Client: What do we start from, and how does it sit on the target?

The target, a STAS/SEC14 domain-containing protein from Bacteroidota: MKNNLLYKIKKDSKGDYLYIKSDDIITLESKINLLESFKNNKALPRNLRIFDSAGSSKLSFTLSGVRELMKKATEVTEEFDSIKYAIILNTALYVAYVIFAETITANSKFSIKVFSTLKAAKIWLEK

The starting minibinder: MFEKLKKSMQKYIDEQPENKLPEQKKMFEKALEKFKNRLNELSDENEIGETEVVIKATEEILKELSK

Backbone model:
């Protein structure tokens, strides 16, 4: 059921984290909707950890869209102590987009990081 | 911004073993081509500047991978 389930809650040695299996095409609105779902959600940990398995997905938006999305992410993160968002991507254009996002959010409570392997992403989320 | 982008790109590449470097190089070559094409379509000075920085960082990473 694509787009009917925003995330699943899973556990590791540090507690709960969110697992996302991204669609083949990732839209700006789908990620805005995800971030909106975190607002006023007291059930989520205040140190939220997110694992997004995007793989070869395509992003349907531009660098200005990335900037808009990161503004939303930092705004939503005001309710949290921190949010860590690990995304696994192997599509070079979209890897560059997420690295841009990492850079513009470097000093915020919202951290996003792109990885080429499951192992690297899991290690970062467990820190 | 430029230095932080380069550092992050290098770290992404370093996550994989050396035998994956040819694939990584092809990935970033493709991305560079798309960014350059995108640059020709832009009119907003801030978007142009941001895209130019990403292009420059990608070009530098490709130089390092070619050594």
């Amino acid at each position: 059921m694509k787009n009917n389930l925003l995330y699943k809650i899973k556990k590791d040695s540090k507690g709960d984290y969110l697992y996302i299996k991204s669609d083949d095409i990732i839209t700006l609105e789908s990620k805005i909707n995800l971030l909106e779902s975190f607002k006023n959600n007291k059930a989520l940990p205040r140190n939220l950890r997110i694992f997004d398995s995007a793989g070869s997905s395509k992003l349907s938006f531009t660098l200005s869209g990335v900037r808009e999305l990161m503004k939303k992410a930092t705004e939503v993160t005001e309710e949290f102590d921190s949010i860590k968002y690990a995304i696994i991507l192997n599509t070079a254009l979209y890897v560059a987009y997420v690295i841009f996002a990492e850079t513009i959010t470097a000093n915020s409570k919202f951290s996003i990081k792109v990885f080429s392997t499951l192992k690297a992403a899991k290690i970062w989320l467990e820190k | 911004m430029f230095e932080k982008l380069k550092k992050s790109m290098q770290k992404y590449i370093d996550e994989q073993p050396e035998n994956k470097l040819p694939e990584q190089k092809k990935m970033f070559e493709k991305a560079l081509e798309k960014f350059k094409n995108r640059l020709n379509e832009l009119s907003d000075e801030n978007e142009i500047g941001e895209t130019e920085v990403v292009i420059k960082a990608t070009e530098e990473i490709l130089k390092e991978l070619s050594k």

Consultant: The binder has 67 residues in three helices, and the prediction finds no reliable placement for it. All structures and binding effects here are computed, not measured.

Client: Predict the outcome of the binder replacements S8→Y/Q16→T/R38→Q on complex formation.

Consultant: Complex formation is predicted to be about unchanged. These sit in helix 1, the following loop and helix 2. The mutant still has no defined pose, and the start remains the incumbent, our best design so far.

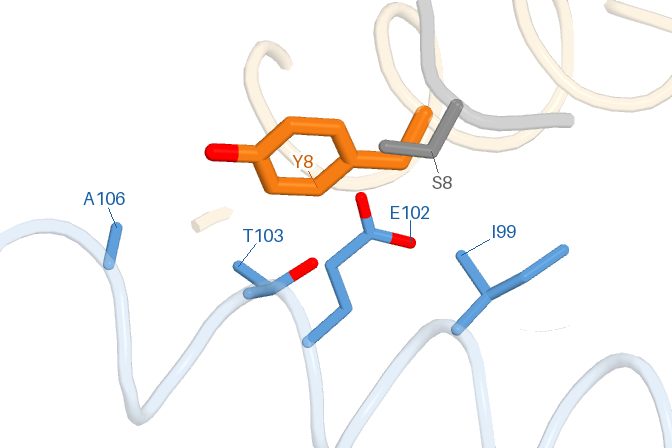
S8→Y near target I99, E102 and T103, with old side chains gray, new ones orange and target residues blue. Each close-up shows one of several predicted models, with close polar atoms joined by dashes; a bond that most other predictions lack is treated as absent in the text.

Client: True or false: Q10→E/Y12→L/F35→L would boost affinity.

Consultant: False; predicted affinity goes down. Helix 1 gains a negative charge, and helices 1 and 2 each lose an aromatic ring, but neither design docks reliably enough to show why that hurts.

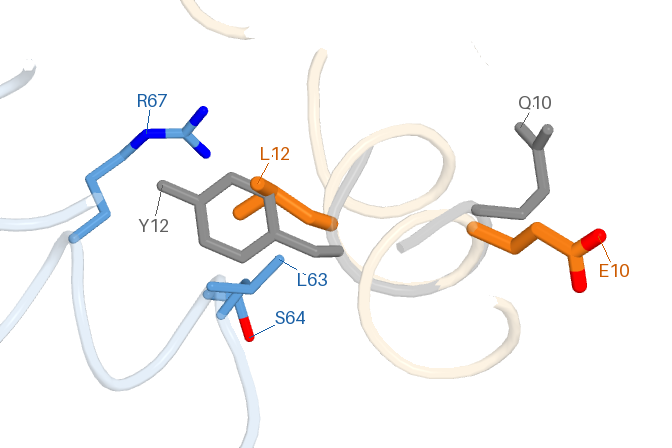
Y12→L/Q10→E with target L63, S64 and R67, the old binder overlaid on the new pose.

Client: Suppose someone swapped in K4→S/Q24→H. Would that be an upgrade?

Consultant: No, a predicted downgrade. Helix 1 loses a lysine and helix 2 gains a histidine, with no dependable contacts to explain the drop.

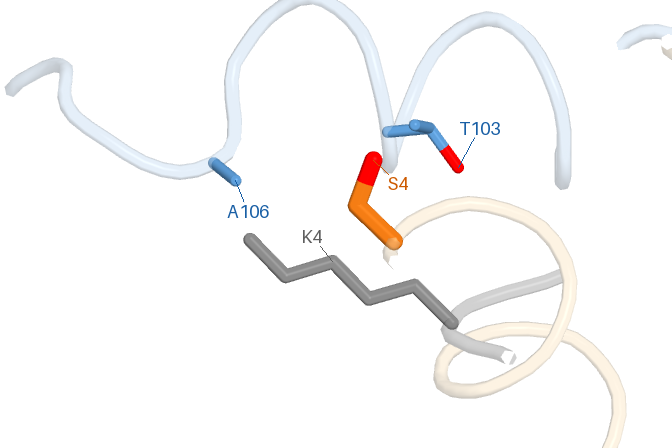
K4→S near target T103 and A106.

Client: What does E50→V/T51→V do to complex formation?

Consultant: It is predicted to be disfavoured. Valine suits helices poorly, which might matter here in helix 3, but the placement remains uncertain.

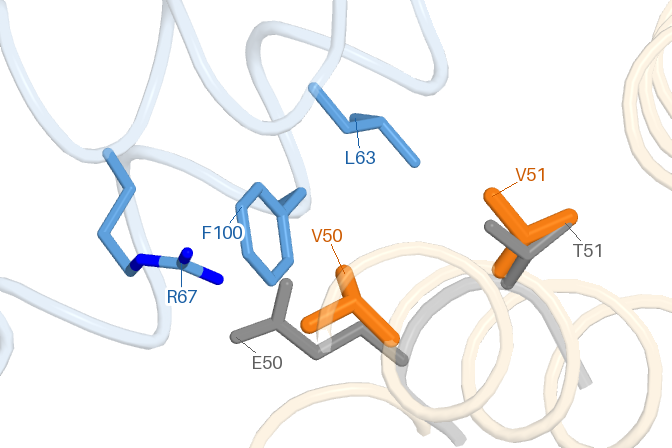
E50→V/T51→V near target L63, R67 and F100.

Client: True or false: L5→V/R38→M would raise affinity.

Consultant: False; predicted affinity stays about level. Shortening a hydrophobic side chain in helix 1 and removing a charge from helix 2 leaves the pose unresolved.

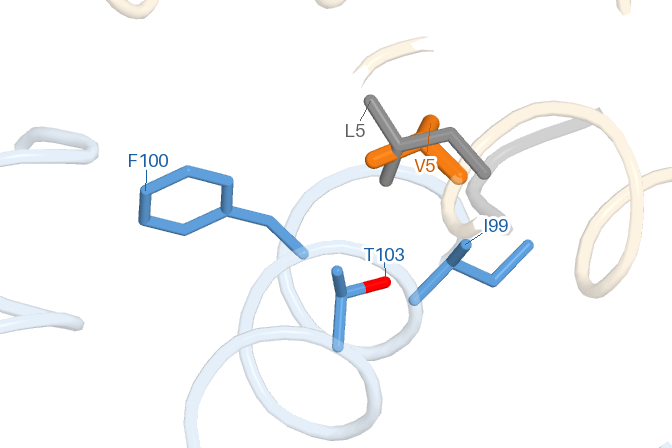
L5→V near target I99, F100 and T103.

Client: Would K4→M/Y12→V be an upgrade?

Consultant: No, a computed downgrade, still without a clear pose. Both mutants that shrink Y12 in helix 1 fare worse, though each carries other replacements.

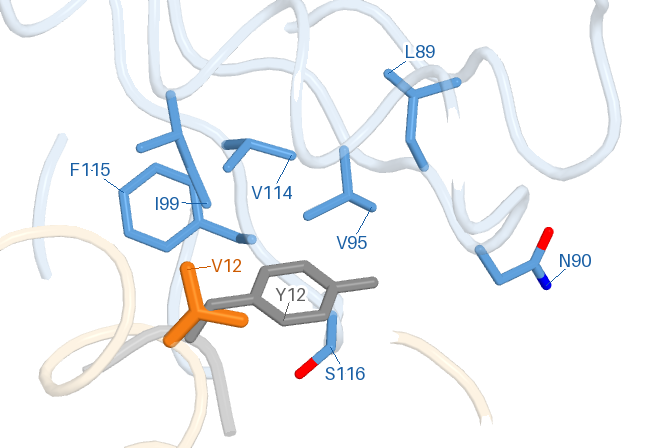
Y12→V near target V95, I99, V114 and F115.

Client: Predict the outcome of Q16→H/A31→M.

Consultant: Complex formation is predicted to be strongly favoured, and this becomes the incumbent. A well-defined pose appears. Binder H16, in the loop, lies against target F115 and S116, hydrogen bonding to S116, backbone included. Binder M31 reaches from helix 2 to A96 on a largely hydrophobic target helix.

Histidine offers both a flat ring and polar nitrogens, while methionine can cover the space above a small alanine. Either or both could account for the gain.

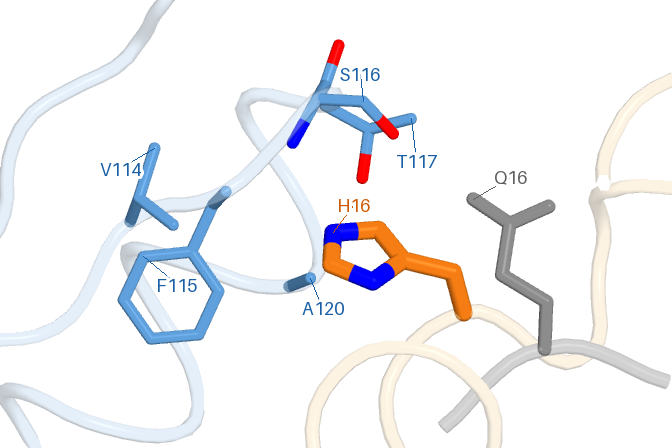
Q16→H with target F115, S116 and T117, the old binder overlaid on the new pose.

Client: True or false: S8→N/Y12→V would strengthen binding.

Consultant: False; predicted affinity falls sharply. Binder N8 keeps serine's hydrogen bond to target T103 and adds contact with E102. But where Y12 spans target V95, I99 and V114, valine reaches only I99. Binder H16 also loses its backbone hydrogen bond, and M1 leaves target T103 and I104. The likeliest cause is losing a ring that bridges the target's helix and strand.

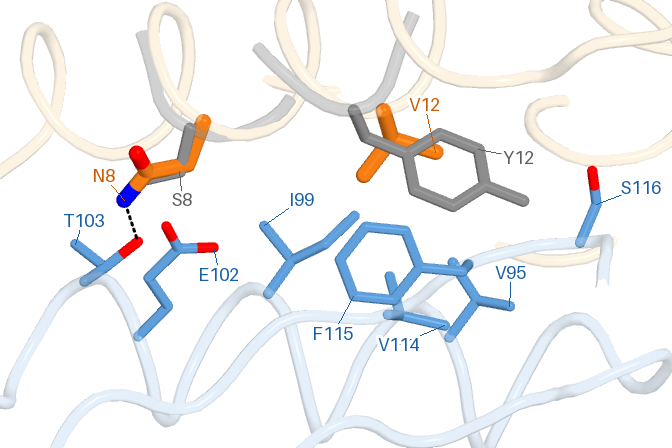
Y12→V/S8→N near target V95, I99, T103 and V114.

Client: Suppose we swap in K4→R/S8→G/R38→Y. An upgrade?

Consultant: No, a large predicted downgrade, with no trustworthy pose left. In the incumbent, K4 only grazes target T103, while S8 hydrogen bonds to T103 and R38 to Y97. Disturbing those bonds could explain it, as could flexible glycine loosening helix 1.

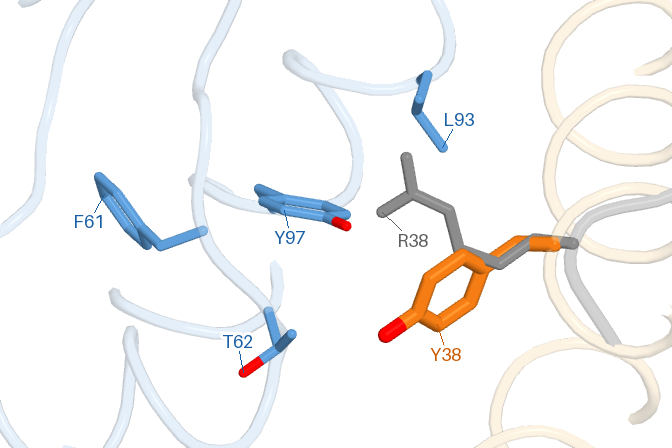
R38→Y near target L93 and Y97, overlaid on the incumbent's pose.

Client: How does M31→F/T51→L affect complex formation?

Consultant: It is predicted to be strongly disfavoured, and the pose becomes uncertain. Binder M31 rests on target A96, and T51 just brushes L63. A rigid ring may not fit where methionine can bend, or the larger leucine may crowd the interface.

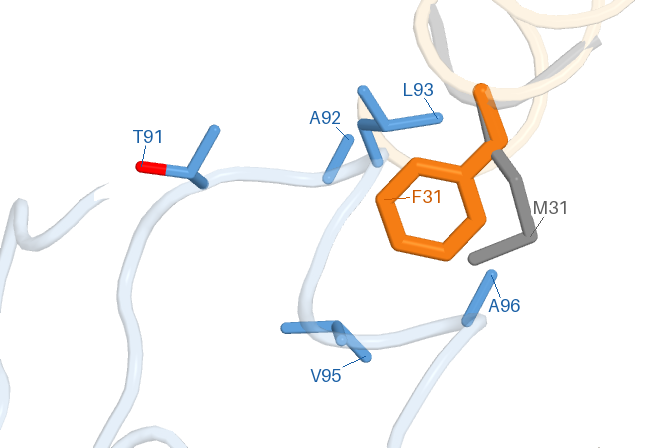
M31→F near target A92, V95 and A96, overlaid on the incumbent's pose.

Client: True or false: M1→F/E47→I would boost affinity.

Consultant: False; predicted affinity drops steeply, and the binder loses its defined placement. Its M1 normally covers target F100, T103 and I104. Its E47, in helix 3, hydrogen bonds to target S64 and the backbone of L63 and S64. Isoleucine's side chain cannot make those bonds, a plausible cause, though F1 may contribute.

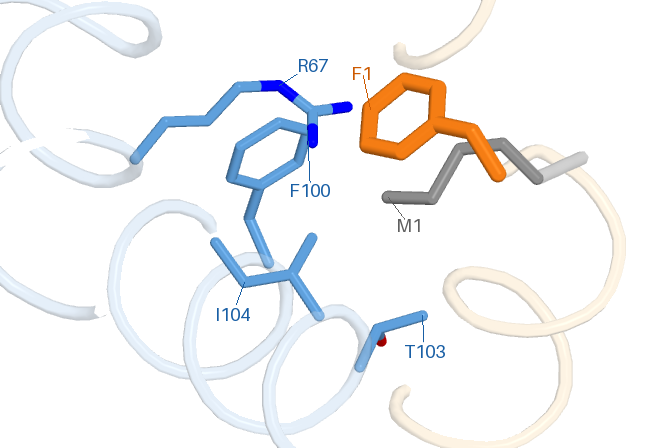
M1→F near target F100, T103 and I104, overlaid on the incumbent's pose.

Client: Would swapping in S8→N/E50→D be an upgrade?

Consultant: Yes, a predicted upgrade, and the new incumbent. Binder N8 again holds target T103 and touches E102. The shorter D50 keeps glutamate's salt bridge to target R67 and its contact with L63, and now meets F100. Binder K4 also gains contact with target T103, and Y12 with F115.

The credit cannot be divided, but asparagine is evidently tolerated, which points to Y12→V as the trouble in S8→N/Y12→V.

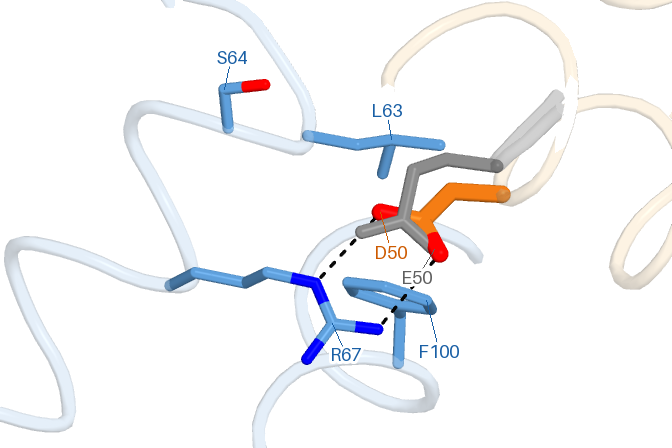
E50→D near target L63, R67 and F100.

Client: Predict the outcome of E47→Y/V54→A.

Consultant: Complex formation is predicted to be heavily disfavoured, and the binder sits differently. Y47 abandons glutamate's site at target T62, L63 and S64, touching S116 and hydrogen bonding to N90 instead. Binder V54 lightly touches target L63, A96 and F100, whereas alanine holds no lasting contact. This again suggests that the carboxylate helps position helix 3.

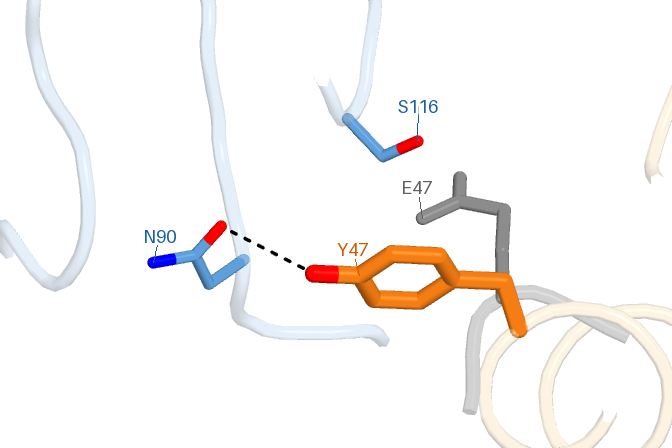
E47→Y with target N90 and S116, the old binder overlaid on the new pose.

Client: True or false: K6→L/N8→S/D50→E would improve affinity.

Consultant: False; predicted affinity falls a long way, and no reliable pose remains. The reversions undo the last gain, yet S8 and E50 support a clear pose in the Q16→H/A31→M mutant. The only difference from that design is K6→L, which implicates it. K6, in helix 1, has no stable target contact, so the interface does not explain why.

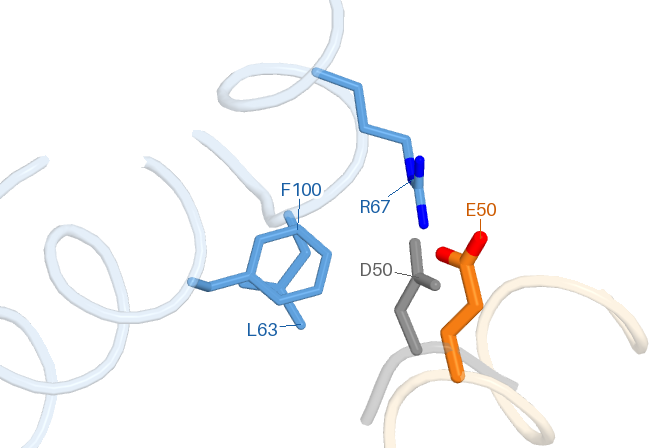
D50→E near target L63, R67 and F100, overlaid on the incumbent's pose.

Client: Suppose someone swapped in M27→F/K34→G/F35→M. An upgrade?

Consultant: Yes, binding is predicted to improve, making this the incumbent. All three lie in helix 2. F27 keeps methionine's contacts with target A92 and V95, M35 keeps phenylalanine's with L93, A96 and Y97, and G34 gives up most of lysine's contact with L93.

Binder M31 now also reaches target A92 and V95, and E47 hydrogen bonds to T62, although K4 loses T103 and E18 loses T117. Helix 2 may nest better against the hydrophobic surface, but no single replacement can take the credit.

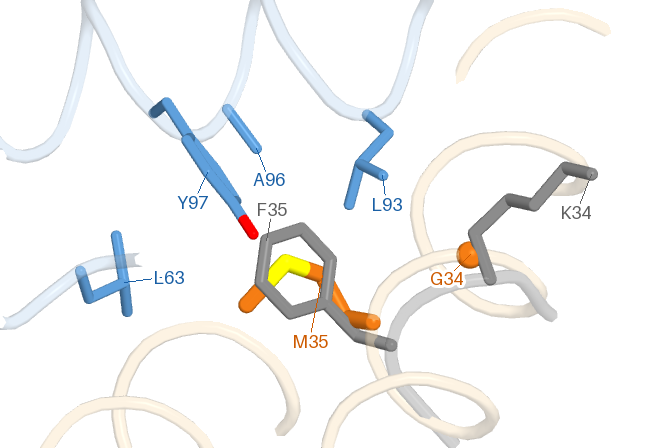
F35→M/K34→G near target L93, A96 and Y97.

Client: What is the effect of M1→F/K4→L/V54→Y on complex formation?

Consultant: It is predicted to be strongly disfavoured, despite new contacts. Binder F1 and L4 both press on target T103. Y54 retains valine's contact with target F100 and hydrogen bonds to the A96 backbone. Meanwhile binder M9 loses target I99, and M31 loses V95. The extra bulk may prop the central hydrophobic surfaces apart.

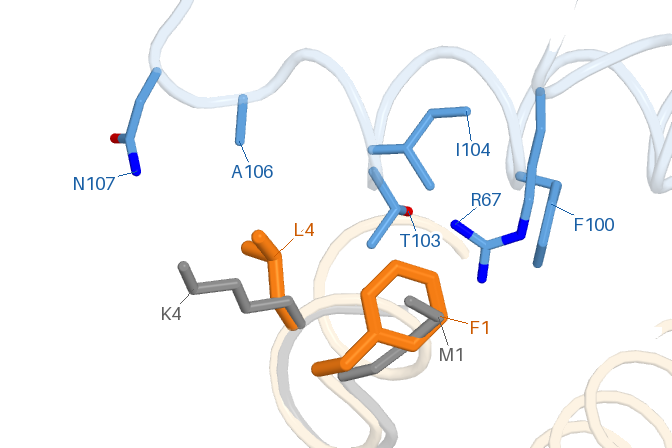
M1→F/K4→L near target F100, T103 and I104.

Client: True or false: F27→L/V54→G would boost affinity.

Consultant: False; predicted affinity goes down. Binder L27 keeps target A92 but misses V95, G54 has no side chain to meet F100, and M35 loses L93 and Y97. Thinner hydrophobic coverage is a likely explanation.

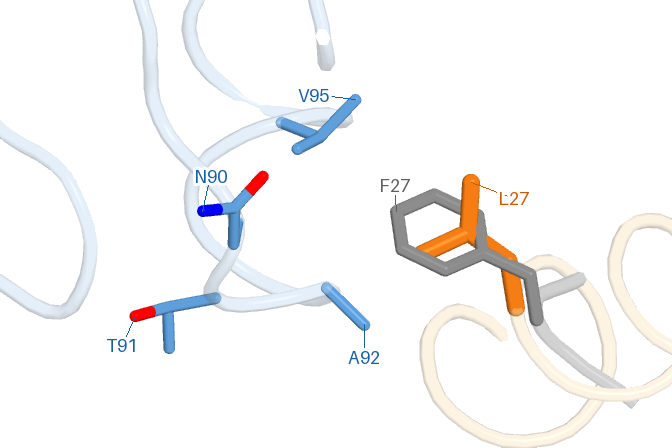
F27→L near target A92 and V95.

Client: Which design is best overall?

Consultant: The one carrying S8→N/Q16→H/M27→F/A31→M/K34→G/F35→M/E50→D. It has a confidently modelled interface and is predicted to bind far better than the start.

Final sequence: MFEKLKKNMQKYIDEHPENKLPEQKKFFEKMLEGMKNRLNELSDENEIGDTEVVIKATEEILKELSK

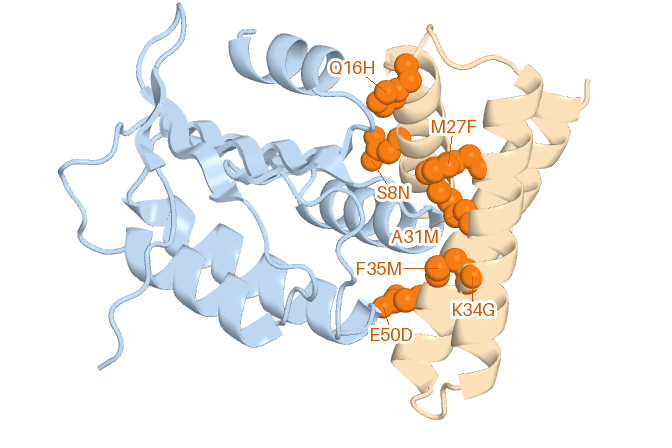
The final complex, target pale blue and binder pale orange, with side chains that differ from the start as orange spheres.

Client: So what does this target want from a binder?

Consultant: The predictions favour hydrophobic coverage of the target helix from A92 to I104. Binder F27, M31 and M35 cover its beginning; M1, L5, M9 and V54 cover its later turns. A large aromatic at binder position 12 bridges to target V114 and F115.

Around that core they favour matched polar groups on the binder: H16 for target S116, N8 for T103, E15 for K113, R38 for Y97, E47 for T62 through S64, and D50 for R67.

They argue against shrinking binder Y12, removing the E47 carboxylate or putting leucine at 6. Mutants with phenylalanine at 1 or 31, or with V54 made smaller or larger, also fare worse in the predictions, though always alongside other replacements.